Biochemist: The target is the thiamin/hydroxymethyl pyrimidine-binding YkoF putative domain-containing protein of Koleobacter methoxysyntrophicus, possibly just one domain of it: MSCQLAFYPLETKNINDAVNQVLSIIDTAPVQSETTPLNTLIFGELENIVKLLEKIASVMDKRGIKFAMQVSLSNHCGCKG

The starting binder is an antibody Fv: VH: QVQLVQSGAEVKKPGSSVKVSCKASGGTFDDDTISWVRQAPGQGLEWMGSIDEDFDAVNYAQKFQGRVTITADESTSTAYMELSSLRSEDTAVYYCARGDDIPQDHWGQGTLVTVSS VL: DIQMTQSPSSVSASVGDRVTITCRASQGARLILNWYQQKPGKAPKLLIYANDPGNSGVPSRFSGSGSGTDFTLTISSLQPEDFATYYCQQSKWPRTFGQGTKVEIK

In silico complex, binder last:
């Protein structure tokens, strides 16, 4: 499975801190990832991707960080060799 | 607030094993990675490994691969670190620490394990 | 594995001095770098989280900076309670600490 995640901190002046927290959460999961400043590609088993998305939302909500998140899922690898 | 309470100090002989527990009170491990970090007397911090119950994922430092086993029991909110084939250089304070992001912001009180020949 | 090299290993300084501690990573990437303070007989304490300084409750005299492979902790005006050992940590897998910097007050 492949996943495109775009994470948008809202109502915060320290966007880099919020993005770094999300990247840290992604690093805890058994997935492969490639990160740009506003966009992360995630590759792995669907179960792990879904758990990861839930964890990102839950942790950032508990920290009181407002956010929006766009997620695209594909069962097509989309990778080049 | 979550507090991490570790099992008491232990004295072990070389070649034996030790299992240290780390119990969360006032919370759970569900959203957290639990890490084990040790510190030999007069030395720096050394990361041993981490467990994330959400993913059933365990990462070990290569130095400890094959000797360390990190587990967790979600029903009791307790994590365990077992280190086998103990040597005198394994004498250290063993810490558990919690964090689901970059920082480990909650630490147990430490467990002194003394390995004496 | 990413090795973290801290310098200096120790520093003796007077109250009010500016103290600078550096960490260098063996590889550059989007590293997330933290700083911990440890006093004798105590567990480490999180001081600086990520490249962005200022977790709540940390005195303003502590600041973290850096990017790529080079990172710095600065104590702008050393206080008696800042006598401790400081560790950097990078949080990619496997996680690694610097070897520590002991700050001694003259």
């Amino acid at each position: 499975m492949s996943c495109q995640l775009a994470f948008y901190p809202l109502e915060t002046k320290n966007i880099n801190d919020a993005v770094n927290q999300v990247l840290s959460i992604i690093d805890t999961a058994p997935v492969q990832s490639e990160t740009t400043p506003l966009n992360t590609l995630i590759f792995g088993e669907l179960e792990n991707i879904v758990k990861l998305l839930e964890k990102i939302a839950s942790v950032m909500d508990k920290r009181g960080i407002k956010f929006a998140m766009q997620v695209s899922l594909s069962n097509h690898c989309g990778c080049k060799g | 607030q979550v507090q991490l309470v570790q099992s008491g100090a232990e004295v072990k002989k070389p070649g034996s094993s030790v299992k240290v527990s780390c119990k969360a009170s006032g919370g759970t491990f569900d959203d957290d990675t639990i890490s084990w970090v040790r510190q030999a007397p007069g030395q720096g911090l050394e990361w041993m490994g981490s467990i994330d119950e959400d993913f059933d994922a365990v990462n070990y430092a290569q130095k400890f691969q094959g000797r360390v086993t990190i587990t967790a029991d979600e029903s009791t909110s307790t994590a365990y670190m077992e280190l086998s084939s103990l040597r005198s250089e394994d004498t250290a304070v063993y810490y558990c620490a919690r964090g689901d992001d970059i920082p480990q912001d909650h630490w147990g009180q430490g467990t002194l394990v003394t390995v004496s020949s | 594995d990413i090795q973290m090299t801290q310098s200096p290993s120790s520093v003796s300084a007077s109250v009010g001095d500016r103290v600078t501690i550096t960490c260098r990573a063996s590889q550059g990437a989007r590293l997330i770098l933290n700083w911990y303070q440890q006093k004798p007989g105590k567990a480490p304490k999180l001081l600086i989280y990520a490249n962005d300084p200022g977790n709540s409750g940390v005195p303003s005299r502590f600041s973290g900076s850096g990017s790529g492979t080079d990172f710095t902790l600065t104590i702008s005006s050393l206080q008696p309670e800042d006598f401790a050992t400081y560790y950097c940590q990078q949080s990619k897998w496997p996680r690694t600490f610097g070897q520590g910097t002991k700050v001694e007050i003259k």

How does it sit?

Structural biologist: It has no reliably predicted placement. All structures and binding outcomes here are computed, not measured. H: and L: mark the heavy and light chains, each numbered sequentially, and unprefixed residues are the target's. Each candidate is compared with the template, the best design so far.

Biochemist: Is H:D54L likely to make the binder stickier?

Structural biologist: Yes, likely stickier, and it becomes the template. A defined pose emerges, with H:Leu54 in CDR-H2 resting against the helical Lys51 and Lys55 and making a backbone hydrogen bond to Lys51. Lysine has a long hydrocarbon stem, which plausibly suits leucine.

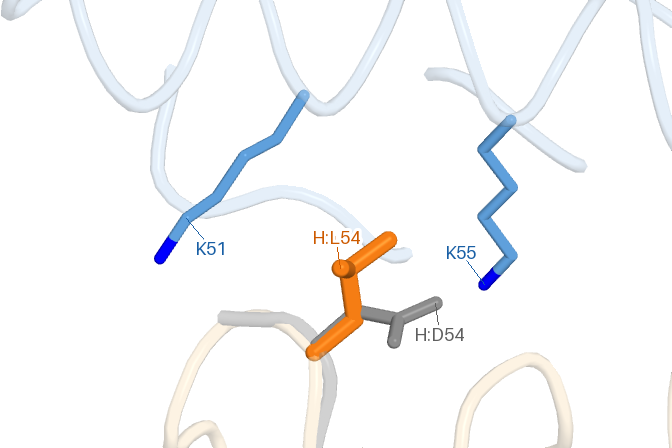
H:D54L beside Lys51 and Lys55, with the old side chain gray, the new one orange and target residues blue. In every panel, a dashed line is a polar contact in that particular model; some don't hold up in repeat predictions, and the text doesn't count them.

Biochemist: Claim: H:L54I/H:F55N/H:D100S binds about as well as the template. True or false?

Structural biologist: False; it is predicted to bind worse, and the pose becomes uncertain. The template's H:Phe55 lies against Ala29, Pro30, Asn48, Lys51 and Leu52, a largely nonpolar patch that asparagine probably covers poorly. But H:Leu54 and H:Asp100, whose backbone bond reaches Arg63, change too.

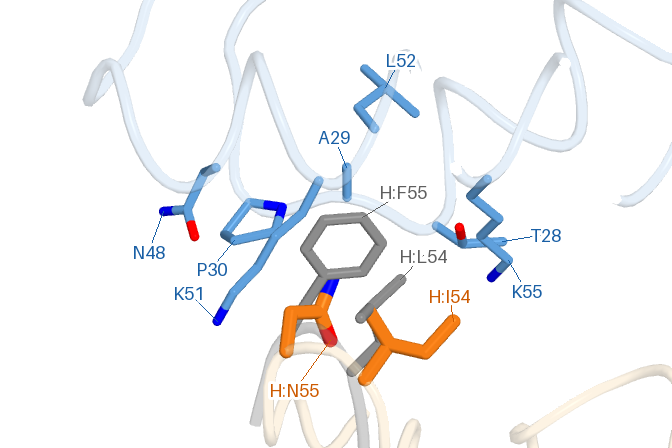
H:F55N/H:L54I laid onto the template's pose, near Pro30, Lys51, Leu52 and Lys55.

Biochemist: Does H:D31F/H:T33I/H:F55Y render the binder less effective?

Structural biologist: No, far more effective in the prediction, so this is our new template. In CDR-H1, position 31 trades a salt bridge with Lys62 for a ring lying along Glu54, Lys55 and Ser58, plus a backbone bond to Lys55. H:Ile33 meets Thr28, whereas threonine only grazed Lys55. H:Tyr55 keeps phenylalanine's partners. Added nonpolar burial may explain the gain, though no edit is isolated.

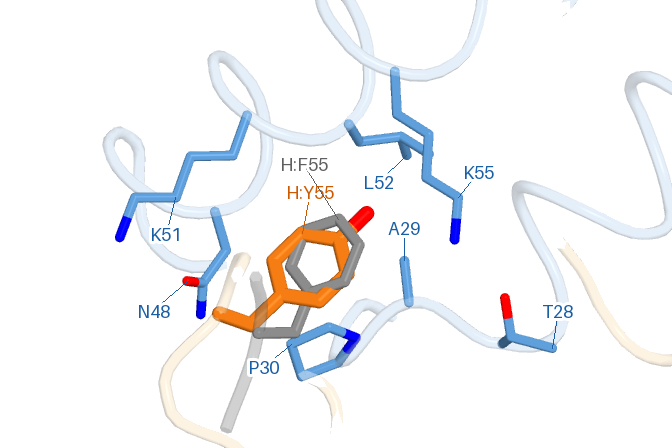
H:F55Y near Ala29, Pro30, Asn48, Lys51 and Leu52.

Biochemist: Is binding worse or better with H:F31Y/H:D101N/L:R30L?

Structural biologist: Neither; predicted binding is about unchanged, so the template stays. H:Tyr31 preserves the ring contacts and hydrogen-bonds to Glu54. H:Asn101 in CDR-H3 bonds to Ser24, Thr28 and Lys55, which aspartate only brushed. Meanwhile L:Arg30's salt bridge with Asp27 disappears. Gains and losses may cancel.

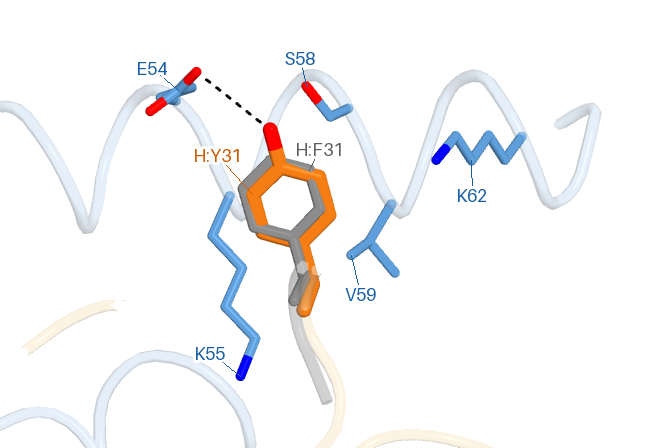
H:F31Y beside Glu54, Lys55, Ser58 and Val59.

Biochemist: Following H:L54I/H:D56E, how does the binder compare?

Structural biologist: It is expected to bind worse than the template. Isoleucine keeps leucine's partners, and neither acid at position 56 engages the target steadily. H:Tyr55 does lose Asn48, but the contacts offer little explanation.

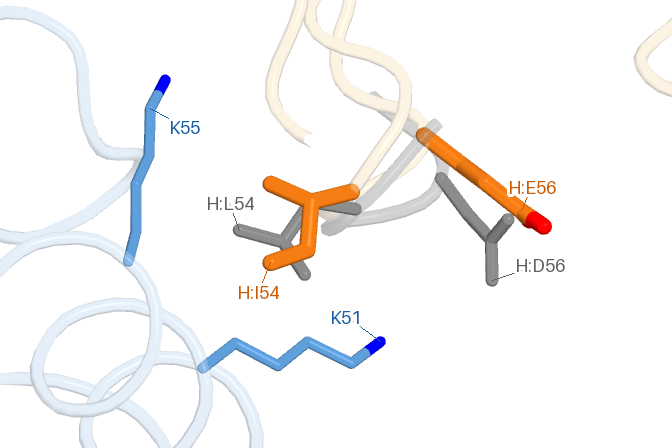
H:L54I/H:D56E with Lys51 and Lys55.

Biochemist: Is H:D30K/L:I32L likely to make it stickier?

Structural biologist: Yes, likely stickier, and we carry both forward. H:Asp30 had no steady partner, whereas lysine forms a salt bridge with Glu54. In CDR-L1, isoleucine touched only Ser24, while L:Leu32 also reaches Asn20 and Leu23 on that helix. Elsewhere, H:Asp101 gains a backbone bond to Arg63, and L:Asp52 meets Asp17.

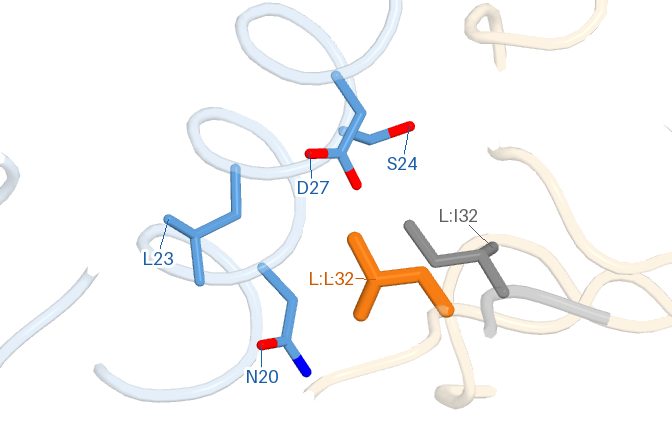
L:I32L beside Asn20, Leu23, Ser24 and Asp27.

Biochemist: Claim: H:L54E and the template bind about equally. True or false?

Structural biologist: False; modelled binding is far worse. Glutamate might seem a natural partner for lysines, but while holding Lys51 it loses leucine's packing against Lys55 and puts negative charge near Glu54. Repulsion and lost nonpolar contact probably both count. A new salt bridge from H:Asp52 to Lys55 does not make up for it.

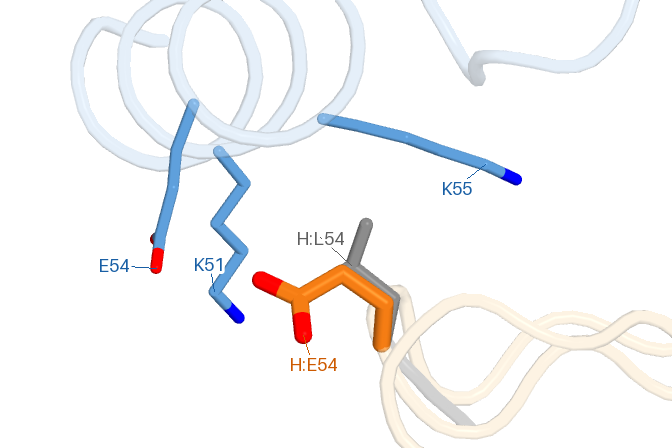
H:L54E near Lys51, Glu54 and Lys55.

Biochemist: Does L:R95V render the binder less effective?

Structural biologist: No; about equally effective in the model, and we keep the template. This CDR-L3 arginine only skims Thr28, and valine makes no lasting contact, so little seems at stake. Arg63 switches partners from H:Asp101 to H:Asp100.

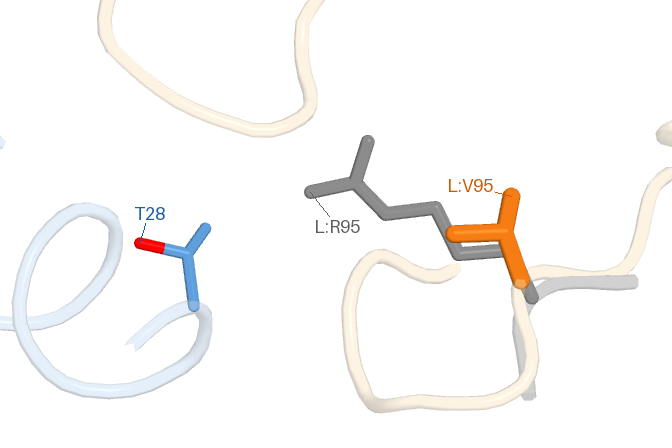
L:R95V near Thr28.

Biochemist: Is binding worse or better with H:Q104F/L:D52R?

Structural biologist: Worse, as predicted here, even though arginine in CDR-L2 turns a like-charge encounter with Asp17 into a salt bridge. Position 104 stays out of steady contact. Elsewhere H:Phe31 loses Val59, H:Ile33 loses Thr28 and H:Asp101 loses Arg63, which may outweigh the new pairing.

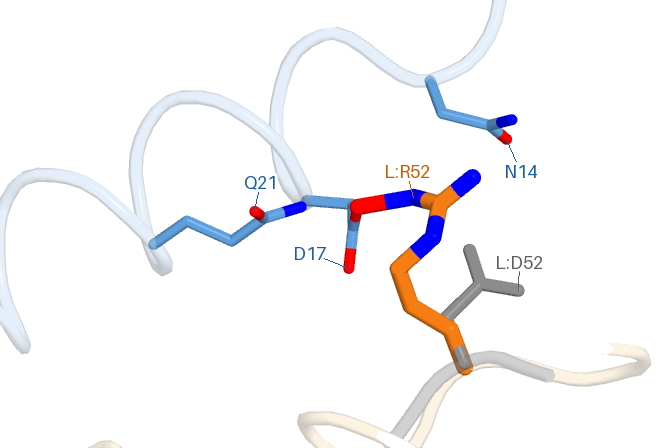
L:D52R near Asp17 and Gln21, with the old binder laid onto the new pose.

Biochemist: Following H:E53N/H:D101T/L:D52R, how does it compare?

Structural biologist: It is computed to bind worse. H:Thr101 touches Ile25 in place of the backbone bond to Arg63. This time L:Arg52 finds no stable partner, and position 53 has none before or after. L:Leu32 also loses Leu23, and L:Trp93 its hydrogen bond to the Thr28 backbone, so the cost may be spread out.

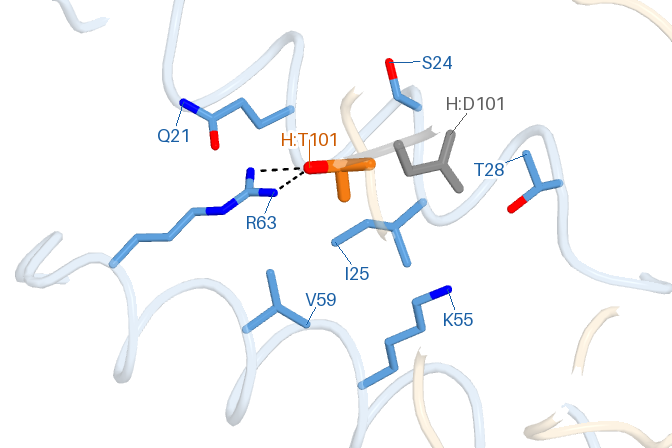
H:D101T near Ser24, Ile25, Thr28 and Arg63.

Biochemist: Is H:D52L/H:L54A/L:K92R likely to make it stickier?

Structural biologist: No, likely much less sticky. H:Ala54 retains the backbone bond to Lys51 but no longer nestles against either lysine, suggesting that the side chain matters. H:Phe31 also slips off Ser58 and Val59. H:Leu52 does gain firmer contact with Thr28, and L:Arg92 preserves lysine's salt bridge with Asp27.

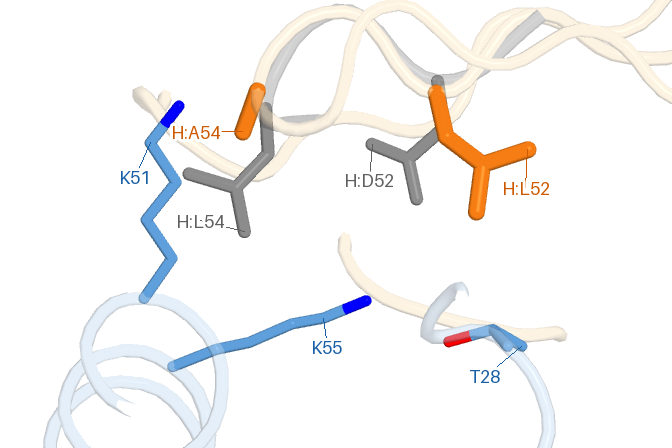
H:L54A/H:D52L near Thr28, Lys51 and Lys55.

Biochemist: Claim: H:F31L/L:Y49L/L:S91A matches the template. True or false?

Structural biologist: False; predicted binding is far worse. H:Leu31 keeps only the backbone bond to Lys55, giving up the ring's spread from Glu54 to Val59. Framework residue L:Tyr49 covered Gln21 and Ser24, but leucine reaches just Gln21. L:Ala91 loses a marginal touch on Asp27, and the salt bridges from H:Lys30 and L:Arg30 go too. The missing rings are plausible causes.

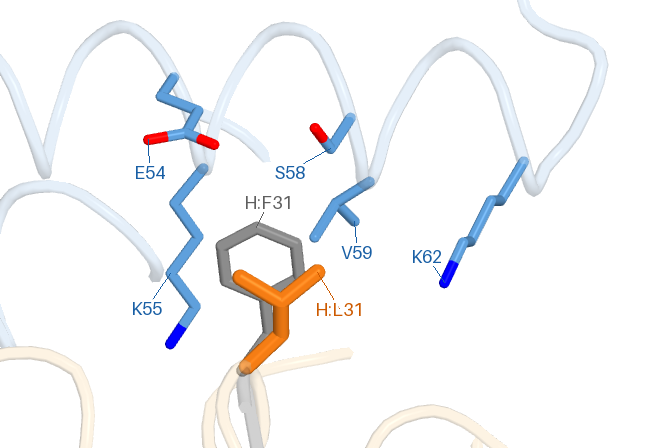
H:F31L beside Glu54, Lys55, Ser58 and Val59.

Biochemist: Does H:F31Y/H:Y55T/L:D52S render the binder less effective?

Structural biologist: Yes, far less effective by prediction. H:Thr55 merely brushes Lys51, vacating the patch around Pro30 and Leu52. H:Tyr31 bonds to Glu54 but loses Lys55 and Val59, and L:Ser52 leaves Asp17. Since H:Tyr31 appeared earlier without a net cost, I suspect position 55 most.

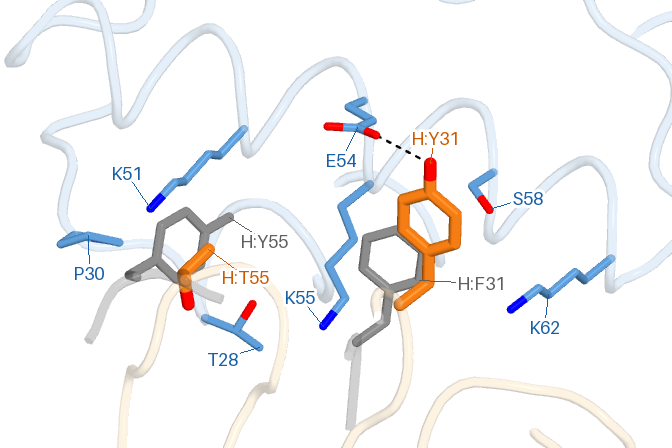
H:F31Y/H:Y55T near Pro30, Lys51, Glu54 and Ser58.

Biochemist: Is binding worse or better with H:F31L/H:D52T/L:D52R?

Structural biologist: Worse, in the model. Again H:Leu31 holds only its backbone bond, and H:Lys30 parts from Glu54, so the ring may help position its neighbor. H:Thr52 drops aspartate's faint contacts with Thr28 and Lys55. L:Arg52 pairs with Asp17, without rescuing the candidate.

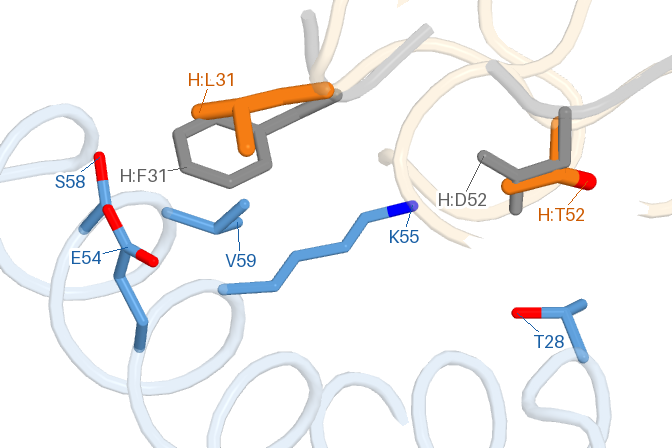
H:F31L/H:D52T near Thr28, Glu54, Lys55 and Ser58.

Biochemist: Following H:K30D/H:L54Y/L:W93H, how does it compare?

Structural biologist: It is expected to bind worse. H:Tyr54 keeps leucine's contacts and adds a hydrogen bond to the Lys51 backbone. However, H:Asp30 forfeits the salt bridge with Glu54, and L:His93 touches Thr28 without tryptophan's bond to its backbone. Those losses could mask whatever tyrosine contributes.

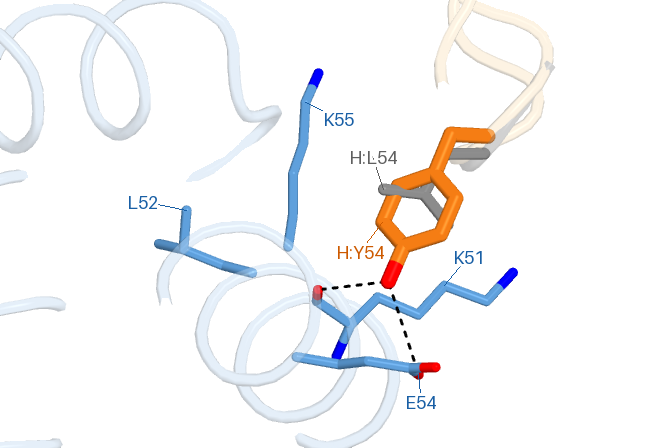
H:L54Y beside Lys51, Leu52, Glu54 and Lys55.

Biochemist: Is H:Y55D/H:I102V/L:R30E likely to make it stickier?

Structural biologist: No, likely far less sticky, with no dependable pose. On the template's geometry, H:Asp55 would put a charge on the nonpolar patch, and L:Glu30 would face Asp27, where arginine makes a salt bridge while also touching Thr35. Either could be costly. H:Ile102 had only a glancing contact with Arg63.

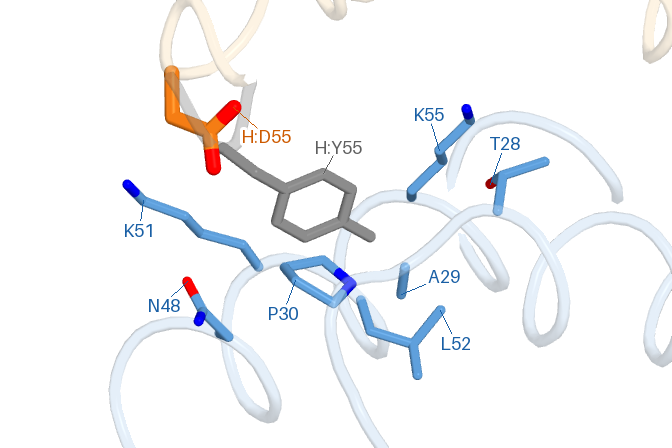
H:Y55D laid onto the template's pose, near Ala29, Pro30, Lys51 and Leu52.

Biochemist: Claim: L:L32I binds about as well as the template. True or false?

Structural biologist: False; it is predicted to bind worse. Isoleucine retains Ser24 but loses Asn20 and Leu23, and heavy-chain contacts with Val59 and Arg63 also lapse. This lone reversal shows that leucine contributes in its own right, probably because branching farther from the backbone fits this helix better.

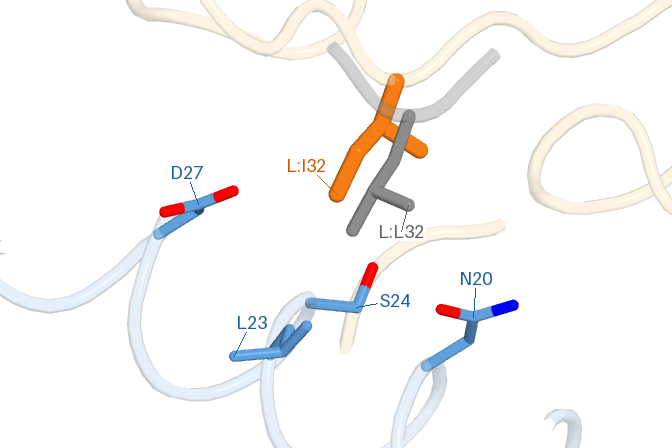
L:L32I beside Asn20, Leu23, Ser24 and Asp27.

Biochemist: Does L:D52R/L:S91D render the binder less effective?

Structural biologist: Yes, less effective as modelled. L:Arg52 bridges to Asp17 and touches Gln21, while L:Asp91 exchanges serine's faint contact with Asp27 for a hydrogen bond to Ser24. Yet H:Phe31 loses Val59, H:Ile33 loses Thr28 and L:Leu32 loses Leu23. The new polar contacts seem to come at the expense of packing.

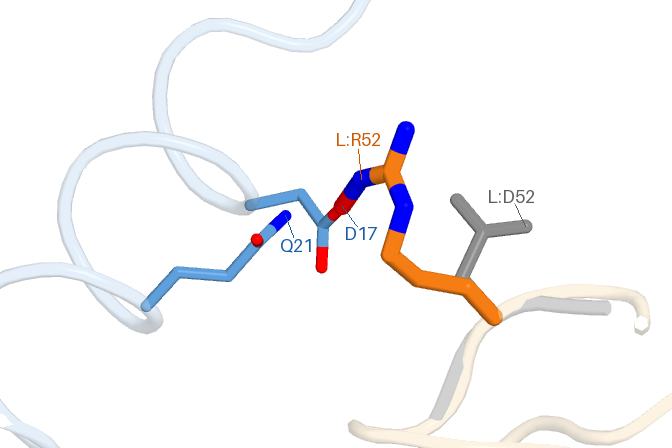
L:D52R near Asp17 and Gln21, with the old binder laid onto the new pose.

Biochemist: Which design comes out best overall?

Structural biologist: The one carrying H:D30K/H:D31F/H:T33I/H:D54L/H:F55Y/L:I32L. It has a confidently modelled interface and is predicted to bind far better than the start.

Its sequence is: VH: QVQLVQSGAEVKKPGSSVKVSCKASGGTFKFDIISWVRQAPGQGLEWMGSIDELYDAVNYAQKFQGRVTITADESTSTAYMELSSLRSEDTAVYYCARGDDIPQDHWGQGTLVTVSS VL: DIQMTQSPSSVSASVGDRVTITCRASQGARLLLNWYQQKPGKAPKLLIYANDPGNSGVPSRFSGSGSGTDFTLTISSLQPEDFATYYCQQSKWPRTFGQGTKVEIK

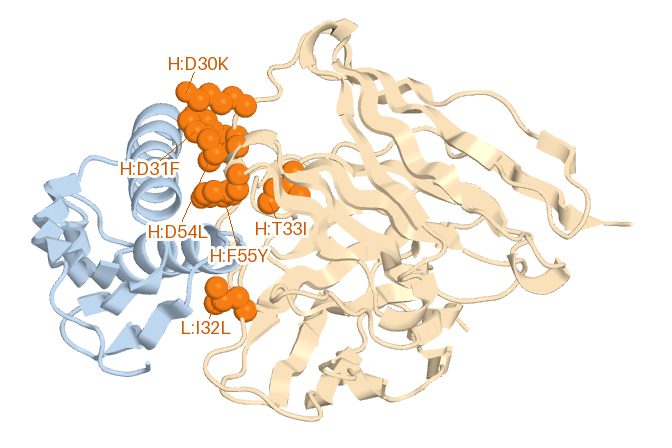
The final complex, with the target pale blue, the binder pale orange and side chains that differ from the start as orange spheres.

Biochemist: What does this target want from a binder?

Structural biologist: The predictions favor nonpolar side chains spread over its helices and the Ala29–Pro30 loop. That means aromatic rings at H:31, along Glu54 to Val59, and at H:55, over Pro30 and Leu52. It means leucine at H:54, against Lys51 and Lys55, and at L:32, against Asn20, Leu23 and Ser24. The two leucines have the cleanest evidence, from single edits.

Around these, H:Ile33 and L:Trp93 hold Thr28, L:Tyr49 covers Gln21 and Ser24, and H:Asp101 makes a backbone bond to Arg63. Positive side chains meet the target's acids: H:Lys30 pairs with Glu54, and L:Arg30 and L:Lys92 with Asp27.

The predictions argue against an acid at H:54 and isoleucine at L:32. From combined edits, they also disfavor leucine at H:31, alanine or isoleucine at H:54, and small polar residues at H:55. Every candidate with L:Arg52 fares worse, though it never appears alone, so be wary of a new salt bridge that comes with lost packing.